Q: What surface of the target does this binder cover?

A: A largely hydrophobic helical face and a neighbouring strand of extracellular matrix protein 1 from Cypriniformes. All structures and binding effects here are computed, not measured.

Q: The target sequence is: MHLEPYFPPAKPSLENLNAICLHGNGRPRFPASSISSSHYGYFHRAGTAVNRVEVWFSECCQKGVTYGCQQIVCCAKQAWETALSLFCFEEYSAMTSAHECCEKQGEERWNCFERQAPNPTFQPLSGYRAPIVPLDMIFTWDPNTC

The starting minibinder, 82 residues long, is: MDKERLARELKEVLRDRIGMSEAEVYWRGNNLWLKYDGREEIILSLDFNVAVIRNFTEEEGRILADVFHSYGSFAVIVKQPQ

A model of the two together, with the target as the first chain:
């Protein structure tokens, strides 16, 4: 499974929200067993970011029973920002990081990731069924900033 | 953002609501550190706008996240105990 067609994850919007929520199980995951070598640290951190954002997108989408589409997009945007912020934090901590978007600040960083996203319509991979990838982290979003 | 007030409030919450009375919370540059039980780690990076707090239950994480969110629009991640 190649990482490049799926990292960085695309920025959530009203336009792609349906694809985010309906086709999440068709988008690839990168389990730790497939990328656990330390000399492949970039692929591990990028693949982990994809796993995290897909789990958190699913959690946001499940809130649709309680919240409307605007709030679900807001939740997904915060999940996207959280996954990429954590990716950059882990890149910096590895001391071997060179991802150019992490070297930018503020909105320039988000714009950099958005421009580089290869799958902005969140299209699924035909015939693929995502495995369950457990996370040891809890995503916390702030609905008051929506 | 009032960096010293955030550090002080986190220390108070860790002590009073979570029971970590020996916790030290302090800034080193743009990184907020937590020292407890002989270990220290970064819990907030201003450069990446992310808070990562480890070995807390979901309820404890919610308490701490509320504090972080009262000071800024940080991404807050809670890593639960193993």
């Amino acid at each position: 499974m190649h990482l490049e067609p799926y990292f960085p994850p695309a920025k959530p919007s009203l336009e792609n929200l349906n694809a985010i929520c309906l086709h999440g199980n068709g988008r690839p995951r990168f389990p730790a067993s497939s990328i656990s070598s330390s000399h492949y640290g970039y692929f591990h951190r990028a693949g982990t970011a994809v796993n995290r954002v897909e789990v958190w997108f699913s959690e946001c989408c499940q809130k649709g029973v309680t919240y409307g589409c605007q709030q679900i997009v807001c939740c997904a945007k915060q999940a996207w920002e959280t996954a990429l912020s954590l990716f950059c934090f882990e890149e910096y901590s590895a001391m071997t990081s060179a991802h150019e978007c992490c070297e930018k600040q503020g909105e320039e960083r988000w714009n950099c990731f958005e421009r580089q996203a290869p799958n902005p319509t969140f299209q699924p991979l035909s015939g693929y069924r995502a495995p369950i990838v457990p996370l040891d982290m809890i995503f916390t979003w702030d609905p008051n900033t929506c | 953002m009032d960096k010293e007030r955030l550090a002080r409030e986190l220390k108070e919450v860790l002590r009073d609501r979570i029971g970590m009375s020996e916790a030290e919370v302090y800034w080193r540059g743009n990184n907020l550190w937590l020292k407890y039980d002989g270990r220290e780690e970064i819990i907030l990076s201003l450069d990446f706008n992310v808070a990562v707090i480890r070995n807390f239950t979901e309820e404890e994480g919610r308490i701490l996240a509320d504090v972080f969110h009262s000071y800024g629009s940080f991404a807050v991640i809670v890593k639960q105990p193993q």

Each candidate mutates the template, the best binder so far. Evaluate F48N with Q80R. Loop residue F48 nestles against the target's C88, F89, Y92 and R109; Q80, in another loop, touches its D136 and I138.

A: Predicted affinity decreases, and no reliable pose emerges. Asparagine probably cannot replace a ring among aromatic neighbours, though Q80R may contribute.

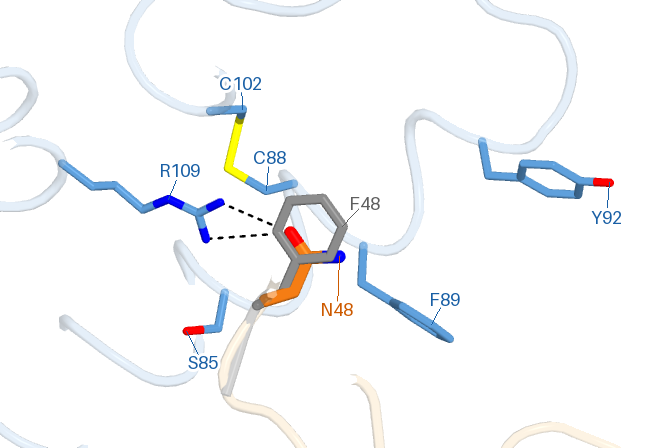
F48N by the target's F89 and Y92, with the old side chain gray, the new orange and target residues blue. Dashes in these pictures mark polar contacts in a single prediction; some don't hold up in repeat predictions, and the text doesn't count them.

Q: Is E22D, in a loop with no steady target contact, a gain or a loss?

A: A predicted wash. Aspartate keeps the charge and likewise stays off the target.

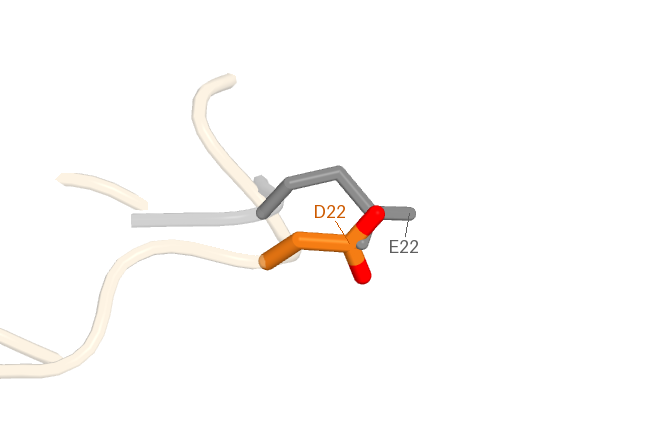
E22D, with no target residue close enough to draw.

Q: Give a verdict on I77L with K79F. Strand residue I77 lies against the target's W56, T82, L86 and M137; K79 touches M137 and forms a salt bridge with D136.

A: About the same predicted binding. Both new residues keep those neighbours, but the salt bridge goes, so it seems dispensable or compensated for.

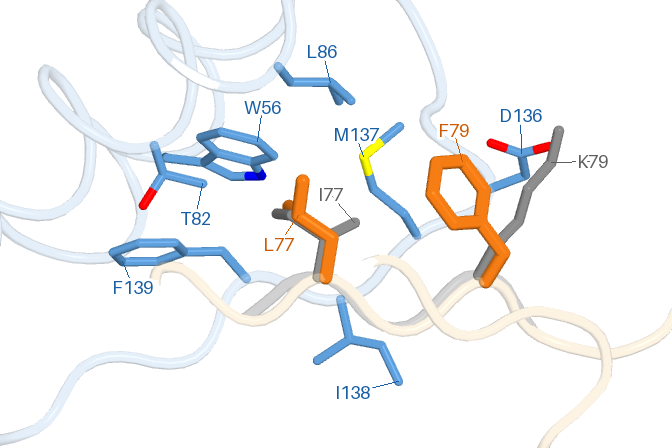
I77L and K79F with the target's W56, L86, D136 and M137.

Q: Would you expect D47L with F48E to loosen the hold? D47 has a backbone hydrogen bond to the target's R109, next to F48's aromatic patch.

A: Yes, the modelled hold loosens and the pose becomes uncertain. Burying a charge in place of the ring is probably costly, though D47L is not separated out.

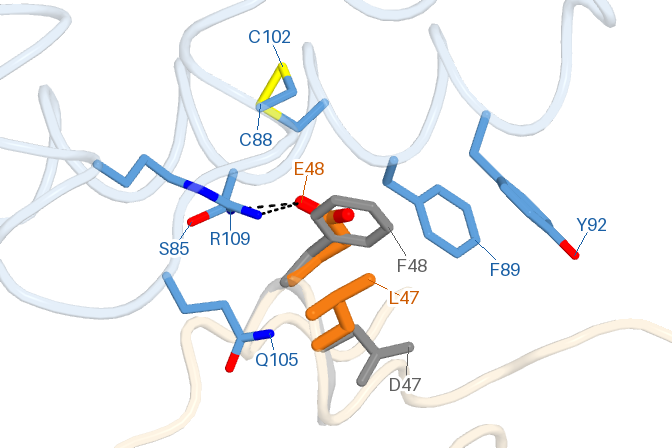
D47L and F48E near the target's F89, Y92 and R109.

Q: Say what N31D with F56M does. N31 is in a strand, F56 in a loop, and neither steadily touches the target.

A: The predicted interaction tightens greatly, and this becomes the template. D31 only grazes the target's Y92, and M56 makes no steady contact. Elsewhere, the binder's A65 meets the target's T140, and V76 pairs backbones with it. The effect looks indirect, and neither mutation can be credited alone.

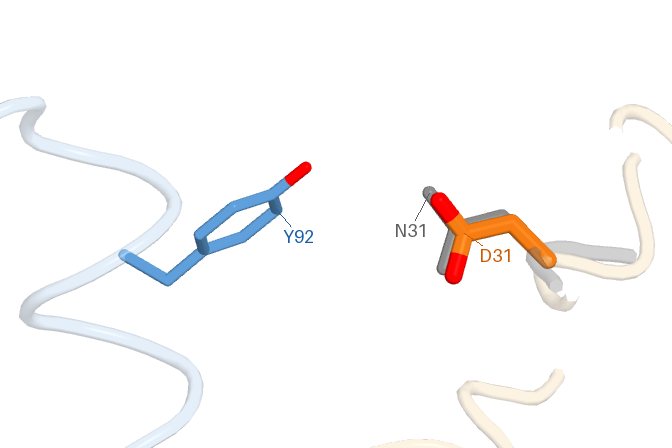
N31D beside the target's Y92.

Q: Evaluate V50K with V76M, both in strands. V50 rests on the target's L86 and F89, V76 on its T140.

A: Predicted affinity falls sharply, with no dependable pose. Lysine on a hydrophobic patch is the likely problem, though methionine could also disturb the strand pairing.

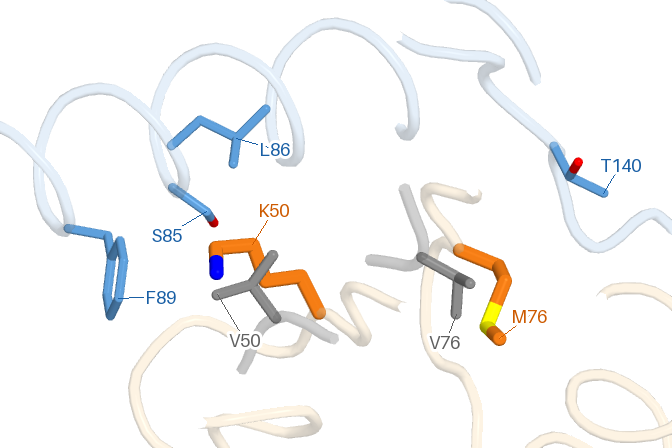
V50K and V76M with the target's L86, F89 and T140.

Q: Are R54K and E58F together a gain or a loss? Loop residue R54 brushes the target's F89; helix residue E58 leans on its I138.

A: A predicted loss. K54 has no steady contact. F58 still meets I138, but the binder's V50 leaves the target's L86 and A65 leaves T140, suggesting that the ring may nudge the binder aside.

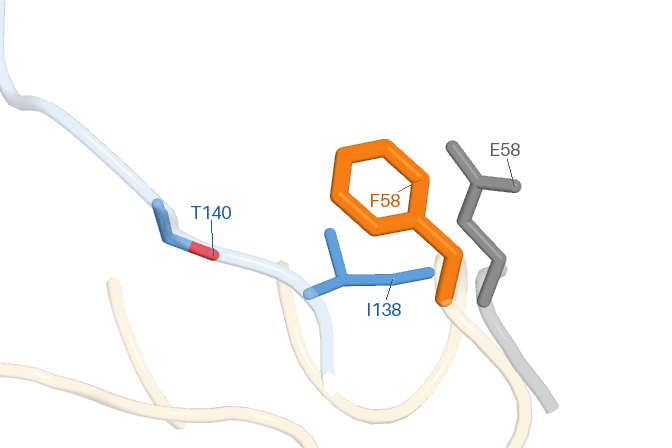
E58F with the target's I138 and T140.

Q: Give a verdict on A65E, where the helix presses on the target's T140.

A: Much looser, as modelled. Glutamate hardly reaches T140, V76 loses its backbone bond there, and the binder's H69 leaves the target's D142. A new hydrogen bond from D31 to the target's Y92 does not compensate. The gap seems too tight for a long, charged side chain.

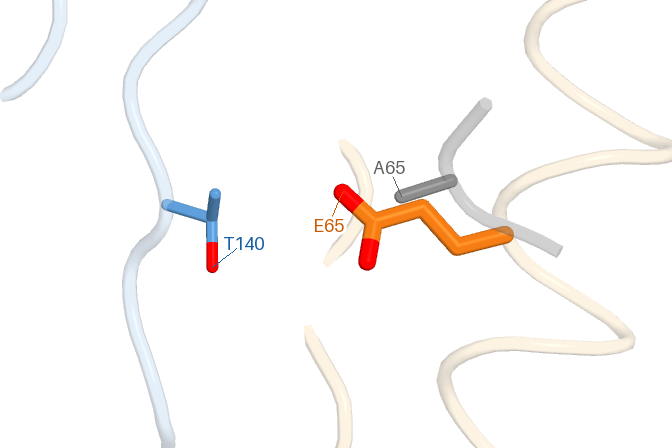
A65E beside the target's T140.

Q: Would you expect E58V, at the contact with the target's I138, to loosen the hold?

A: Yes, it is predicted to loosen. Valine only skims I138, and A65 comes off T140. A short, branched side chain probably lacks the reach, and suits a helix less well.

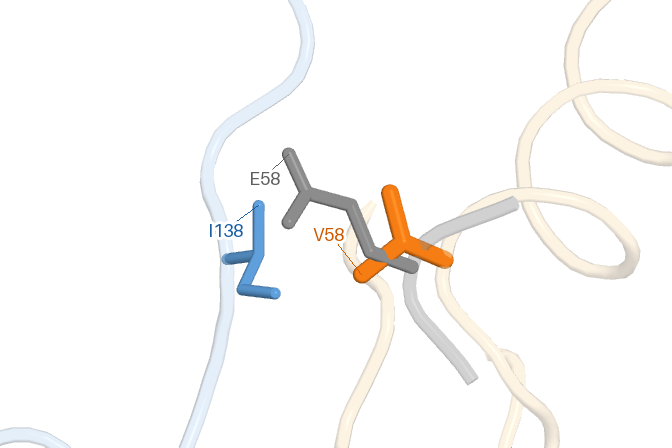
E58V beside the target's I138.

Q: Say what F48L with E58Y does. F48 sits against the target's C88, F89 and Y92, and E58 against its I138.

A: The predicted interaction loosens greatly, leaving no trustworthy pose. Leucine may underfill the aromatic patch and tyrosine may crowd I138; their shares are unknown.

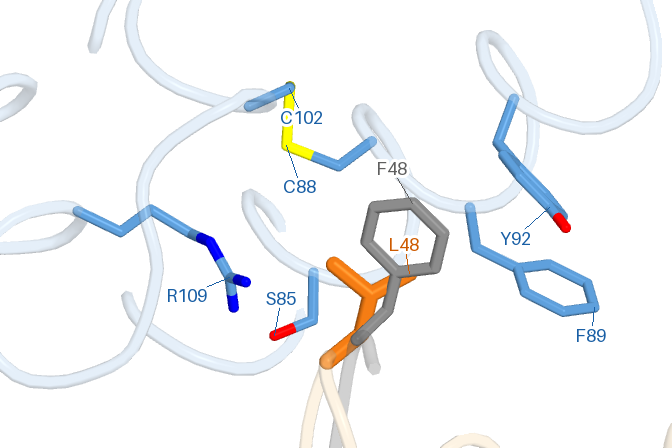
F48L near the target's C88, F89 and Y92.

Q: Evaluate E22D with Q80M. E22 is off the interface, and Q80 touches the target's I138.

A: Predicted affinity increases, making this the template. D22 remains free, while M80 packs on the target's D136 and I138 and bonds backbone to backbone with D136. E22D alone was neutral earlier, so methionine, a better hydrophobic partner for isoleucine, is the likelier cause.

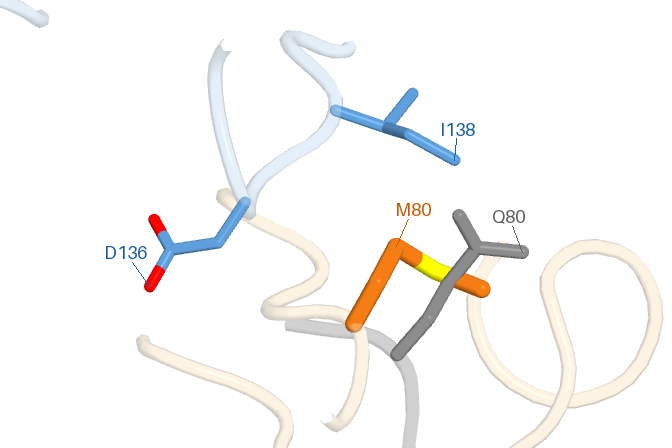
Q80M with the target's D136 and I138.

Q: Are I42F and K79S together a gain or a loss? Strand residue I42 touches the target's F89, and K79 its M137.

A: A large predicted loss, with no convincing pose. The ring may crowd F89, or serine may give up packing that lysine and phenylalanine both supply.

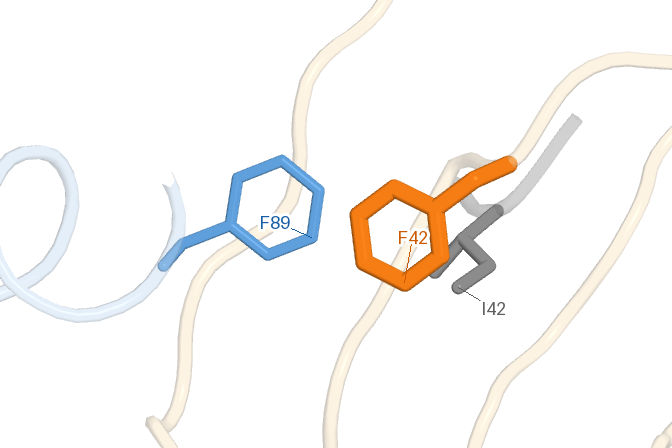
I42F beside the target's F89.

Q: Give a verdict on F74H, at a strand position without steady target contact.

A: Much tighter in prediction, and it becomes the template. H74 packs on the target's E81 and T82 and hydrogen-bonds to E81, which phenylalanine's ring cannot do. The binder's H69 gains a hydrogen bond to the target's T140 and contact with W141. V76 gives up its bonds to T140, and the strand appears to slide by one residue. The polar ring plausibly anchors this arrangement.

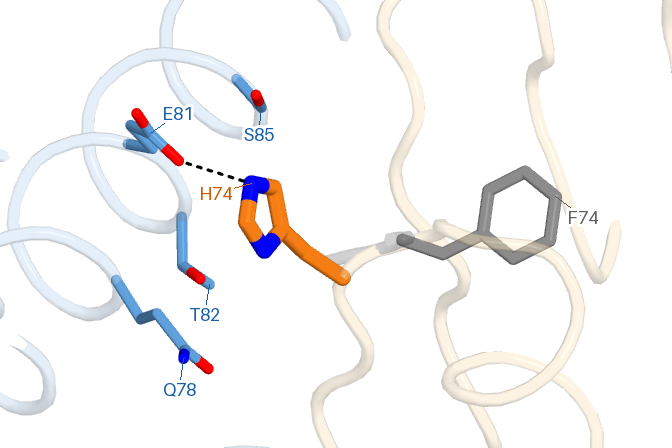
F74H with the target's Q78, E81, T82 and S85.

Q: Would you expect E58Q with I77V to loosen the hold? E58 touches the target's I138; I77 now pairs backbones with I138 and packs on it and T140.

A: No, the computed hold is essentially unchanged, so the template stays. Q58 still reaches I138, and V77 keeps the backbone bond while losing the packing. Glutamate's length probably matters more than its charge.

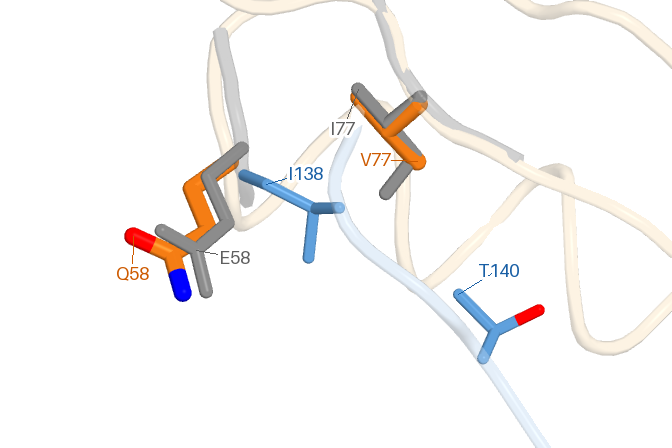
E58Q and I77V with the target's I138 and T140.

Q: Say what V76I does. V76 now faces the target's W56, L86 and M137.

A: Nothing notable; the predicted interaction holds. Isoleucine meets the same residues, so this pocket apparently accepts either branched side chain.

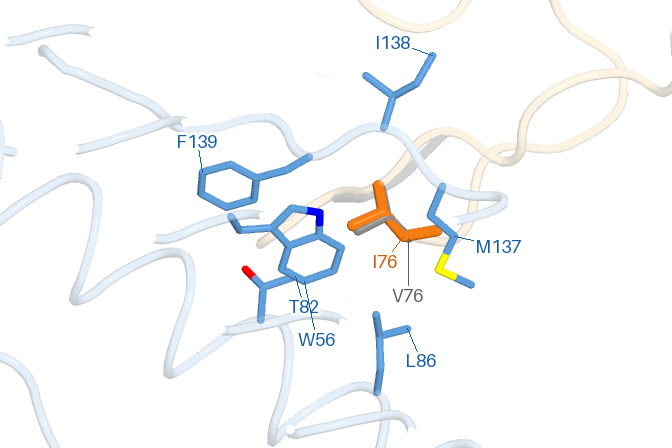
V76I among the target's W56, L86 and M137.

Q: Evaluate A65S, at the contact with the target's T140.

A: No discernible effect on predicted affinity. Serine keeps the contact, probably because it is small enough to fit.

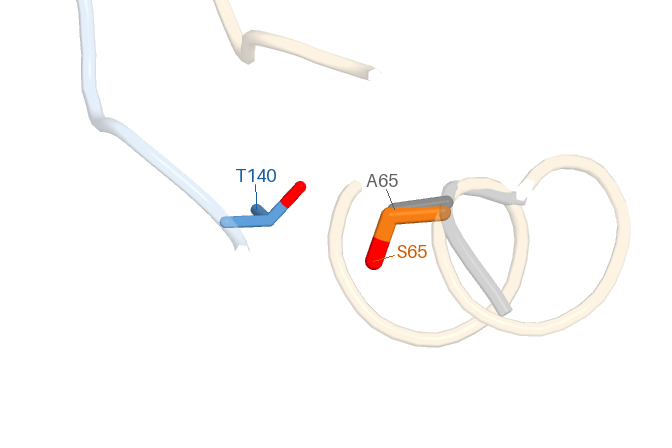
A65S beside the target's T140.

Q: Are D31S and D47Q together a gain or a loss? D31 grazes the target's Y92, and D47 has its backbone bond to R109.

A: Seemingly neither, in the predictions. S31 has no steady contact and Q47 keeps the bond, so neither negative charge appears essential.

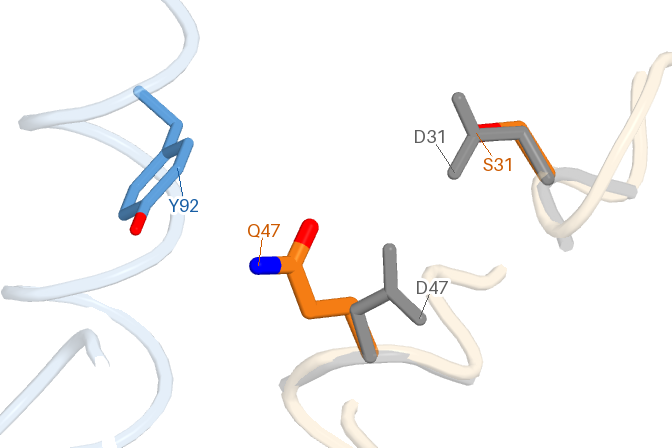
D31S and D47Q, with the target's Y92.

Q: Which design is best overall?

A: The template carrying E22D, N31D, F56M, F74H and Q80M. It is predicted to bind far better than the start, with a confidently modelled interface.

Its sequence is: MDKERLARELKEVLRDRIGMSDAEVYWRGNDLWLKYDGREEIILSLDFNVAVIRNMTEEEGRILADVFHSYGSHAVIVKMPQ

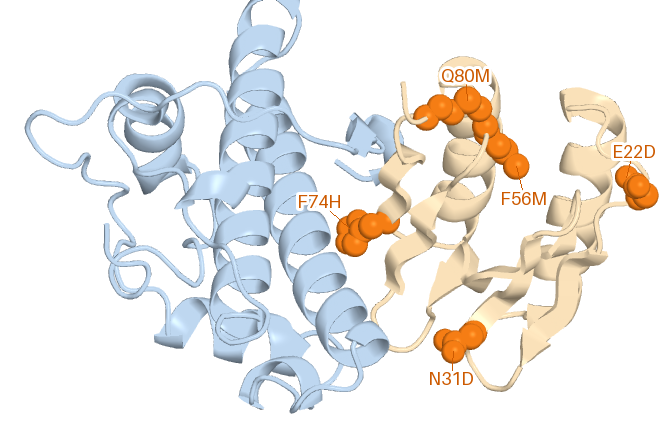
The final complex, with the target pale blue, the binder pale orange and changed side chains as orange spheres.

Q: What does this target want from a binder?

A: On the helical face, the predictions favor phenylalanine at binder position 48 and aliphatic residues at 42, 50 and 52, gathered around the target's F89. They favor histidine at 74 to hydrogen-bond with the target's E81, and valine or isoleucine at 76 against its W56, L86 and M137.

Along the target's D136 to T140, they favor backbone pairing with binder residues 75, 77 and 79. The binder's helix supports this with a long, unbranched glutamate or glutamine at 58, a small alanine or serine at 65, and H69 bonding to T140. Methionine at 80 appears helpful when introduced, though it has no steady contact in the final model.

The predictions argue against valine at 58 and glutamate at 65. On the less certain evidence of paired mutations, they also discourage replacing F48, putting a charge at 50, or adding rings at 42 or 58.